# Editing a nanobody against ribosomal protein bL21

The nanobody covers a mostly stranded face of its target, where greasy side chains sit beside lysines and a glutamine, with a short acidic loop at one edge. The target is the large ribosomal subunit protein bL21 from Candidatus Woykebacteria, a protein that binds ribosomal RNA. Structures and binding outcomes here were all computed; none was measured.

Target sequence: MKYAVIRTGGKQYKVMEGQTLVIEKVDVEKEKPIEFDQVLLLVEDDKAKIGQPILEAKVKAKVIDHIKGEKIDVFKYKAKTGYHRKIGHRQNLTKVQIEKIG

Starting nanobody: QVQLVESGGGLVQAGGSLRLSCTASGYTLRDALVAWYRQAPGKERELVAAITSSGRTIYADSVKGRFTISRDNTKNTVSLQMDSLKPEDTAVYYCNALEDDAEYDGSLEFWGQGTQVTVSS

Co-folded model of the target and the binder:
């Protein structure tokens, strides 16, 4: 199993090739490619690499859509995570398709 | 409500040891990639060590051989044993938990509030 940890928009994400991922909004048009340069960790089957501070590897993706986040579901978060804030506005997010790691 | 709480920081002489612990409440660390980051004054937060859900450990070169990350799923805790400490290890150390969430974001991420480690010469 191959995955990477990337940093974008001040957050870290665990990503795998073929995955659809929702991240903090990026200013890239729908259907256009995007490349994530801040790769912090790469984990493959029986080896792993850590960035010092970042790896040379890049993660290529395509922007699928720009969306607004839903309000936090209190019951769902309490079952899984428990941390939340009730906010009267929705955050701007971007959906991407991860195409290639490394 | 999810909380990651770091403990074990403090002031120590160079060459000494500290053991940091990160304990989660409202969230089970078992399936998470858990990492320790540190941020020294005036520097960017950097990844120091990580442990996968399967128990594989990864270390930055600057701490290899001196730091050991471990997990105890029965206590819902990840620890960082820091030996042979140097003044350049002085930083706020943060626990980070990262897990896949296929339903909404693709990833769940939580941070602790950090614990200060100060290594005097």
């Amino acid at each position: 199993m191959k995955y990477a940890v990337i940093r974008t928009g001040g957050k870290q994400y665990k990503v795998m090739e073929g995955q659809t991922l929702v991240i903090e909004k990026v200013d890239v048009e729908k259907e256009k490619p995007i490349e994530f340069d801040q790769v912090l960790l790469l984990v493959e089957d029986d080896k792993a690499k850590i960035g010092q501070p970042i790896l040379e590897a890049k993660v290529k993706a395509k922007v699928i859509d720009h969306i607004k986040g839903e309000k936090i579901d209190v019951f769902k978060y309490k079952a899984k995570t428990g941390y939340h804030r009730k906010i009267g506005h929705r955050q701007n997010l971007t959906k991407v398709q991860i195409e290639k790691i490394g | 409500q999810v909380q990651l709480v770091e403990s074990g920081g403090g002031l120590v002489q160079a060459g000494g040891s500290l053991r940091l612990s990160c304990t989660a409440s409202g969230y089970t660390l078992r399936d998470a990639l858990v990492a320790w980051y540190r941020q020294a004054p005036g520097k960017e937060r950097e990844l120091v060590a990580a442990i996968t859900s399967s128990g594989r450990t990864i270390y930055a070169d600057s701490v290899k051989g001196r730091f050991t990350i471990s997990r105890d799923n029965t206590k819902n805790t990840v620890s960082l044993q820091m030996d042979s400490l140097k003044p350049e290890d002085t930083a706020v150390y943060y626990c980070n938990a990262l897990e896949d969430d296929a339903e909404y974001d693709g990833s769940l991420e939580f941070w602790g509030q950090g614990t200060q480690v100060t290594v005097s010469s």

Residues are numbered sequentially along each chain, not by an antibody scheme. In the starting model, the binder's CDR3 lay along target strand residues V5, Q12, Y13, K14 and V22. Its CDR2 reached L41, A48 and I50, along with the acidic loop residues D45 and D46. Each round below tested its edits on the baseline, meaning the best design so far.

## D100N and D105Q

Both edits fell in the binder's CDR3. D100 packed on target K14 and formed a salt bridge with it, while D105 paired with V22 backbone to backbone. Variant D100N and D105Q, scored against the target, showed no predicted change in affinity, so the baseline stayed as it was. N100 lost the salt bridge and kept only loose proximity to K14, M16 and Q19. Q105 held the V22 pairing, which does not depend on its side chain. Elsewhere, binder Y37 gained packing on L40, which may have offset the lost charge pair.

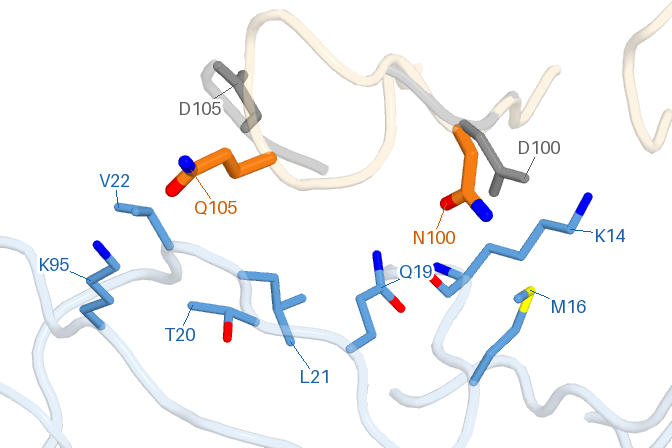
Close-up of D100N and D105Q near target K14, M16, Q19 and V22, with the old side chains in gray, the new ones in orange and the target's residues in blue. Each close-up shows one of several predicted models, with close polar atoms joined by dashes; the text goes by what most predictions agree on, which may be fewer bonds.

## Y104R

Y104, also in CDR3, came near target V22 without settling into a firm contact. When Y104R was introduced into the baseline, predicted binding to the target improved, and the edit was carried forward. R104 was no more engaged with V22 than the tyrosine had been. The model did show Y37 packing on L40 and D105 packing on T20, but these shifts lie away from the edited side chain and don't clearly explain the gain.

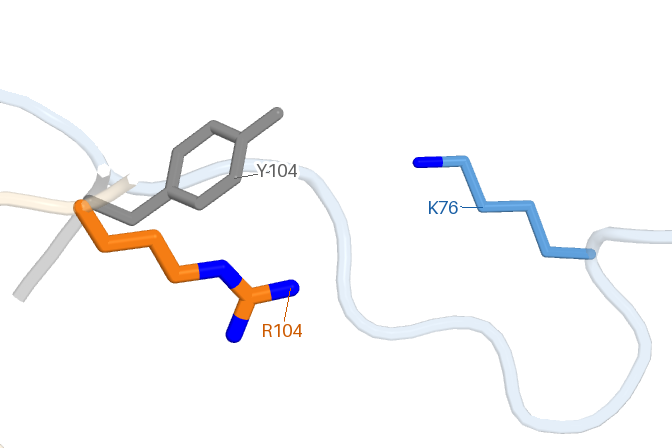
Close-up of Y104R, drawn with target K76.

## E109I

E109 sits late in CDR3, where its side chain hydrogen-bonded to both the backbone and the side chain of target Q12 and packed against it. Next to the baseline, the E109I variant was predicted to bind the target far worse, and it was dropped. The model gave no reliable placement for I109. Isoleucine cannot hydrogen-bond through its side chain, so the likely cost was leaving polar Q12 without its partner.

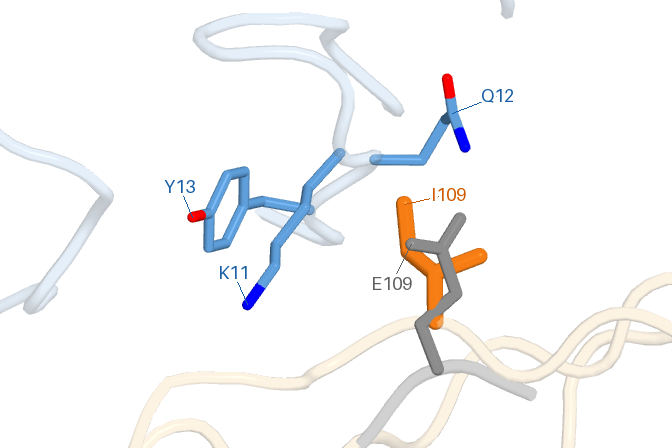
Close-up of E109I beside target K11, Q12 and Y13, with the variant laid onto the earlier design's pose.

## L98D and D100Y

In this CDR3 pair, L98 packed across target V5, Q12, Y13 and K14, and D100 held its salt bridge with K14. Basically, L98D and D100Y together pushed predicted binding sharply downward, and the baseline stood. Neither new side chain could be placed with confidence. The likely reason is that the pair put a charge where a greasy side chain had packed and removed the one that had matched K14. The round can't divide the blame between them.

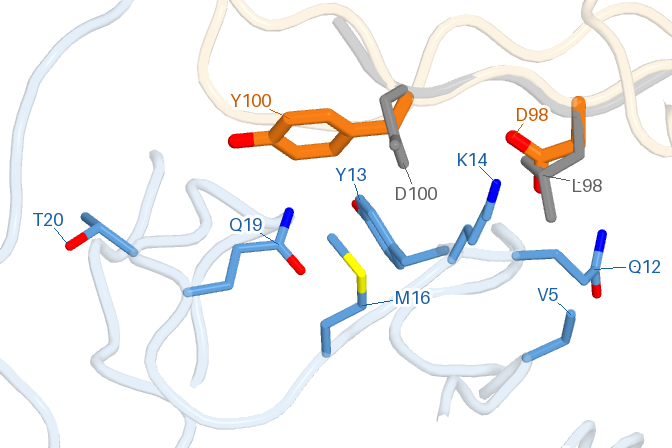
Close-up of L98D and D100Y around target V5, Q12, Y13 and K14, with the variant laid onto the earlier design's pose.

## I58Y

I58 is in CDR2, and it packed on target L41, A48 and I50, a wholly hydrophobic group. Carrying I58Y, the complex with the target appeared much less stable than the baseline in the prediction, so I58 was kept. The model offered no dependable position for Y58. A larger side chain with a polar hydroxyl was probably a poor replacement for a compact, greasy one here.

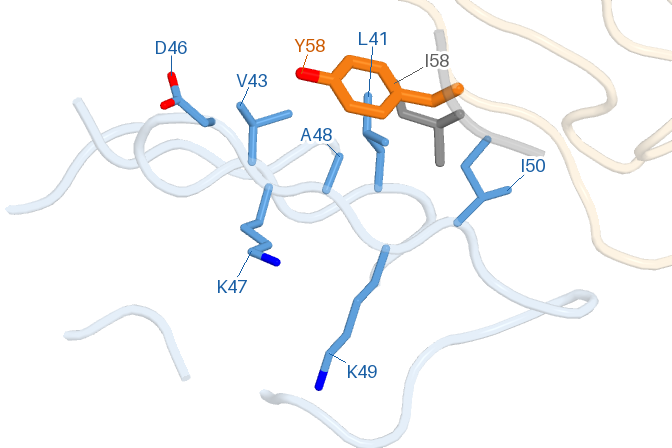
Close-up of I58Y near target L41, A48 and I50.

## L98S and D100N

This round returned to the two CDR3 positions next to K14. L98 still packed on V5, Q12, Y13 and K14, and D100 still paired with K14. Variant L98S and D100N, scored against the target, showed a large predicted loss in affinity and was not kept. Neither residue had a trustworthy pose. D100N had been neutral in its earlier pairing with D105Q, so suspicion leans towards L98S, which swaps a greasy side chain for a small polar one. That remains an inference, since L98S was never tested alone.

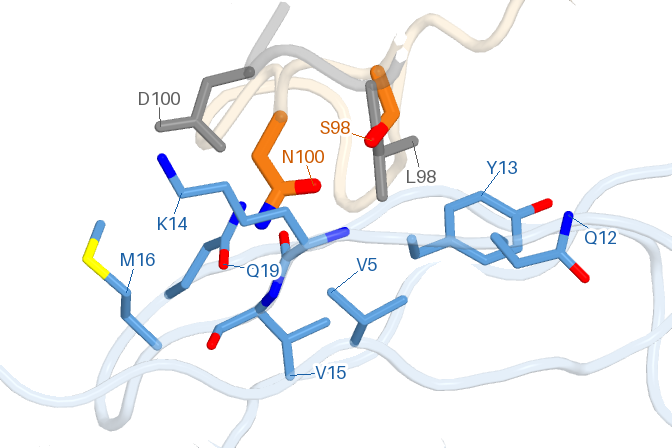
Close-up of L98S and D100N near target V5, Q12, Y13 and K14, with the variant laid onto the earlier design's pose.

## R56W, D105W and E109Y

R56, in CDR2, hydrogen-bonded through its side chain to the backbone of target E44, D45 and K47. D105 packed on T20 and kept its backbone pairing with V22, and E109 held Q12. When R56W, D105W and E109Y were introduced into the baseline, predicted binding to the target declined steeply, and all three were dropped. No new side chain was placed confidently. Three bulky aromatics replaced three charged residues, and E109Y also removed the acid that had held Q12, but the edits can't be judged separately.

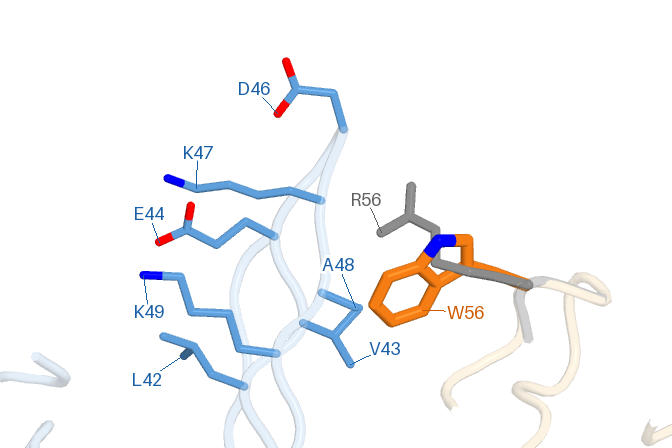
Close-up of R56W near target E44, D46 and K47, with the variant laid onto the earlier design's pose.

## R56V, D100W and E109K

The starting contacts were R56 on the backbone of E44, D45 and K47, D100 on K14, and E109 on Q12. Next to the baseline, the variant with R56V, D100W and E109K was predicted to bind the target far worse, so the baseline was unchanged. Again, none of the new residues had a clear pose. Together the edits stripped two negative charges from a binder surface facing K14 and added a positive one, which is a plausible source of the loss.

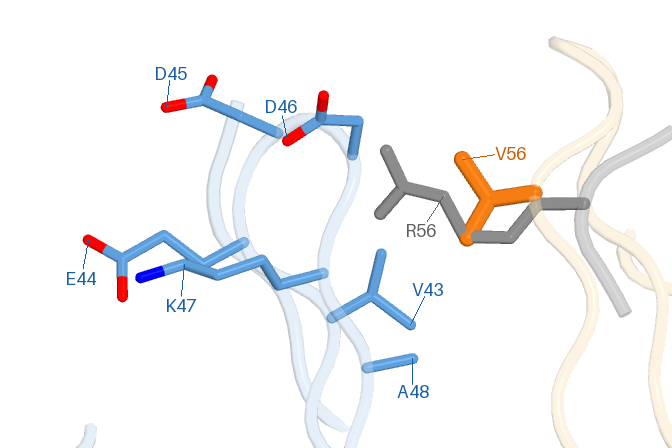
Close-up of R56V near target E44, D45, D46 and K47.

## R56L, D105M and E109D

The same three contacts were at stake as in the R56W round: R56 on the backbone of E44, D45 and K47, D105 on T20 and V22, and E109 on Q12. Basically, R56L, D105M and E109D pushed predicted binding upward, and all three joined the baseline. L56 gave up the hydrogen bonds but packed on D46 and K47. M105 kept the backbone pairing with V22 and packed on it too, while D109, still an acid, kept its hold on Q12. Y37 and N96 also gained hydrogen bonds to Q12, and T52 packed on V43, though packing on L40 was lost. Added greasy contact with the Q12 anchor preserved is a reasonable explanation, but no single edit can claim the gain.

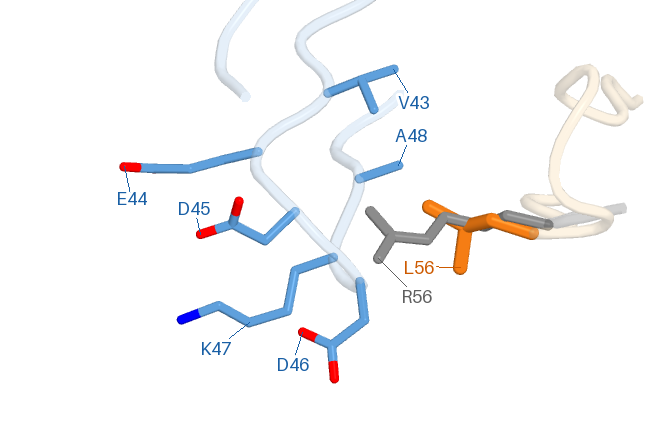
Close-up of R56L near target D45, D46 and K47.

## Y59I

Y59, at the end of CDR2, only skimmed target I50. Carrying Y59I, the complex with the target appeared less stable than the baseline in the prediction, and the tyrosine stayed. I59 sat just as loosely by I50. The one recorded loss was a hydrogen bond from the backbone of binder D61 to Q52, which is too little to settle the cause.

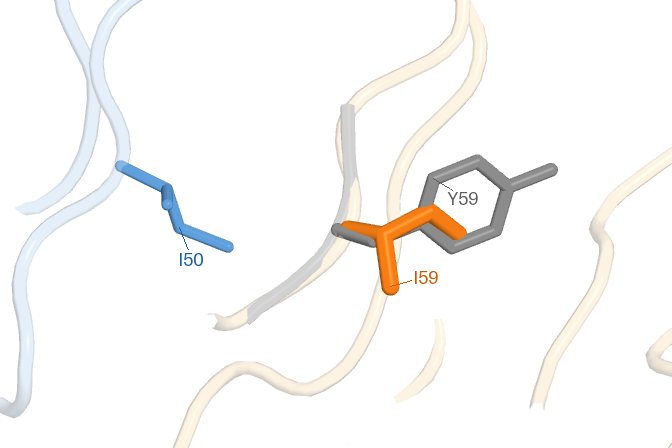
Close-up of Y59I beside target I50.

## L56Y, Y59F and S107R

L56 packed on D46 and K47, and Y59 lay loosely near I50. S107, in CDR3, packed on Y13 and used its side chain to hydrogen-bond to the backbone of K14. Variant L56Y, Y59F and S107R, scored against the target, showed a large predicted loss in affinity, and none of the three was kept. The new side chains had no reliable pose. S107R may have hurt by bringing a positive charge up to K14, but the other two edits could also have contributed.

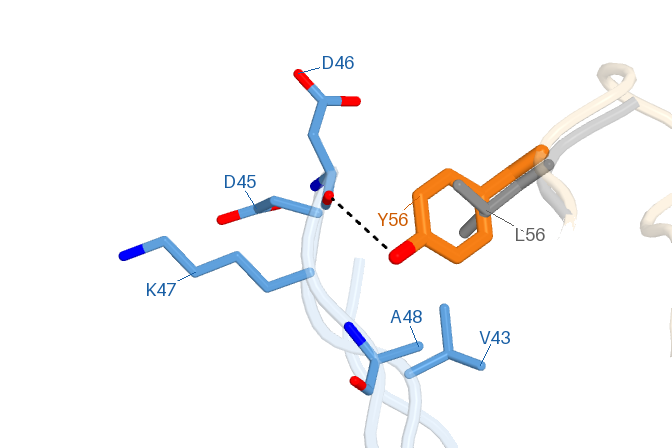
Close-up of L56Y near target D45, D46 and K47.

## I58R

At this point I58 packed on A48 and I50. When I58R was introduced into the baseline, predicted binding to the target declined steeply, so the isoleucine remained. This time the model did show contacts: R58 packed on A48 and I50 and hydrogen-bonded to the backbone of A48. L47 and L56 gained some packing, while T52 lost V43 and D109 lost its packing on Q12. Placing a charge among hydrophobic residues probably cost more than the new hydrogen bond returned.

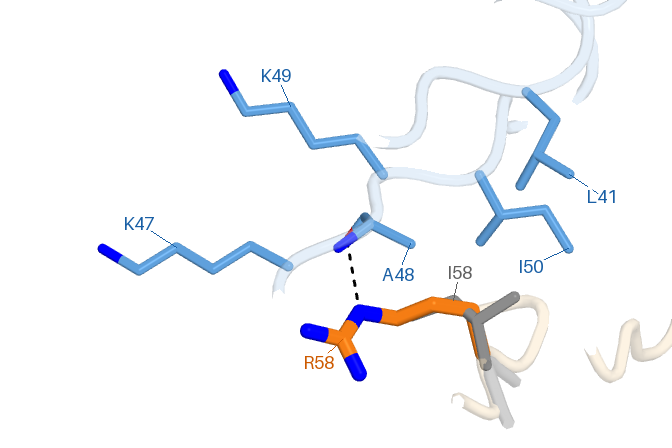
Close-up of I58R near target L41, A48 and I50.

## A50M

A50, in CDR2, lay close to target L41 without making a firm contact. Next to the baseline, the A50M variant was predicted to bind the target far worse, and the alanine was retained. M50 did pack on L41, yet T52 lost its contact with V43 and D100 lost its packing on K14. The longer side chain may have gained its own contact by disturbing its neighbours.

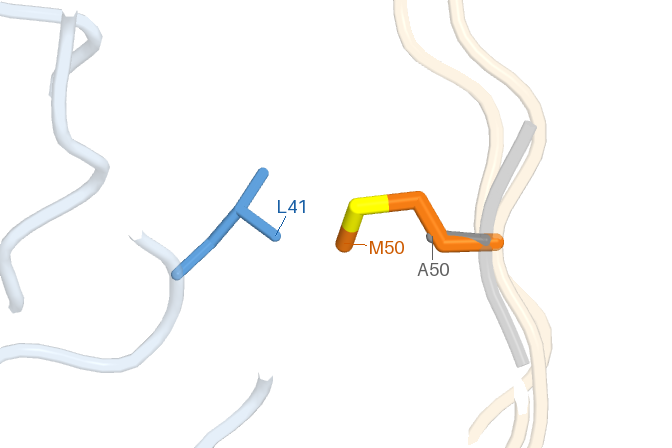
Close-up of A50M beside target L41.

## T57P and Y59R

T57 had no steady contact with the target, and Y59 was only loosely near I50. Basically, T57P and Y59R pushed predicted binding upward, and both were carried forward. P57 still touched nothing on the target, and R59 was no closer to I50 than the tyrosine. The D61 backbone bond to Q52 disappeared here as well, so its loss alone can't account for the poorer Y59I result. The contacts don't explain this gain, nor do they show which edit mattered.

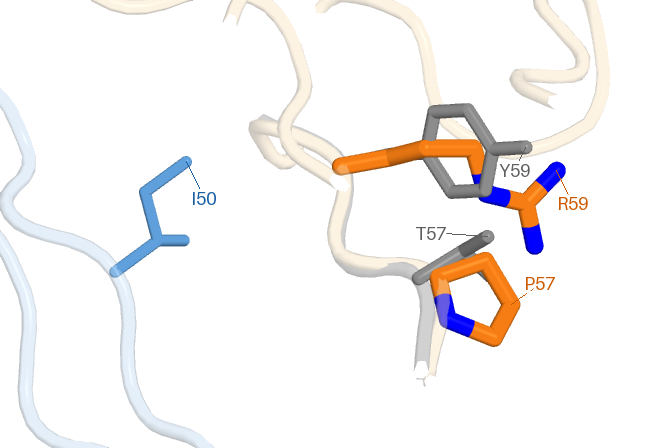
Close-up of T57P and Y59R near target I50.

## L56I and R104D

L56 packed on D46 and K47, and R104 lay near V22 and the acidic residue E70. Carrying L56I and R104D, the complex with the target appeared much less stable than the baseline in the prediction, and neither edit was kept. I56 packed on D46 but no longer on K47, and D104 remained only near V22. Putting a negative charge in the neighbourhood of E70 may have been unfavourable, though the smaller contact at position 56 could have mattered too.

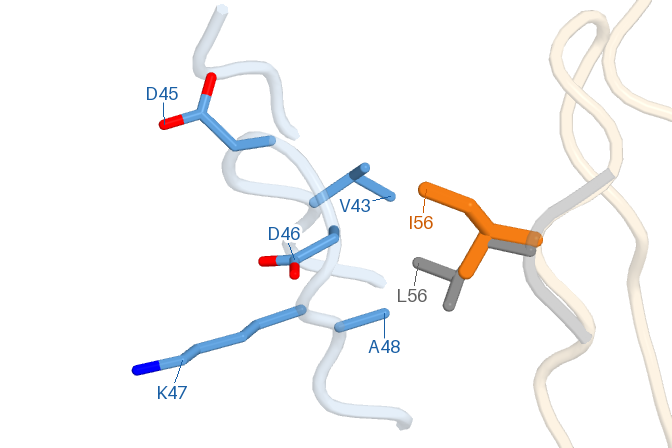
Close-up of L56I near target D45, D46 and K47.

## L56F, G106N and D109G

L56 again packed on D46 and K47, G106 lay close to L21 and V22, and D109 packed on Q12 and hydrogen-bonded to its backbone. Variant L56F, G106N and D109G, scored against the target, showed a large predicted loss in affinity, leaving the baseline in place. None of the new residues was confidently positioned. Glycine has no side chain with which to replace D109's bond to Q12, a likely part of the loss, although the three edits were not separated.

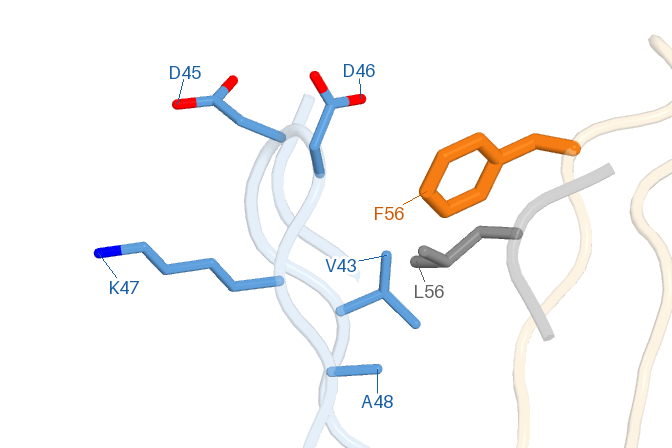
Close-up of L56F near target D45, D46 and K47.

## The best design

The best design overall was the baseline set by T57P and Y59R. Relative to the start it carries R56L, T57P, Y59R, Y104R, D105M and E109D, and it was predicted to bind far better than the starting nanobody.

Final nanobody: QVQLVESGGGLVQAGGSLRLSCTASGYTLRDALVAWYRQAPGKERELVAAITSSGLPIRADSVKGRFTISRDNTKNTVSLQMDSLKPEDTAVYYCNALEDDAERMGSLDFWGQGTQVTVSS

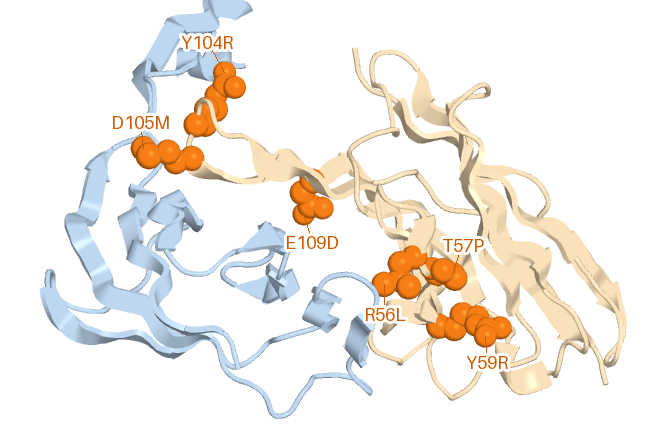
The whole final complex, with bL21 in pale blue, the nanobody in pale orange and the side chains that differ from the start as orange spheres.

## What this target wants from a binder

The predictions favor a greasy core flanked by polar anchors. Position 58 gives the clearest lesson: isoleucine suits L41, A48 and I50, and both tyrosine and arginine failed there as single edits. Position 50 favors a small alanine, since methionine lost ground despite touching L41. Position 98 appears to need a hydrophobic side chain across V5, Y13 and K14, though both polar replacements were tested alongside changes at D100.

At position 109 an acid is favored to hold Q12. Isoleucine failed there on its own, aspartate was accepted within a winning trio, and tyrosine, lysine and glycine appeared only in losing groups. An acid at position 100 suits K14, but asparagine was tolerated in one pairing. Serine at 107 makes useful contacts with Y13 and K14, and arginine there is best avoided, with the caution that it was tested only in company.

Position 56 did well with leucine, while tryptophan, valine, tyrosine, isoleucine and phenylalanine all appeared in losing combinations. Position 105 can keep its backbone pairing with V22 while methionine adds packing. Arginine at 104 was favored over tyrosine, and aspartate near E70 looks risky. At 59, isoleucine alone was worse, while arginine came with a gain only alongside T57P. These last preferences rest on thin contacts, so they are better treated as leads than as rules.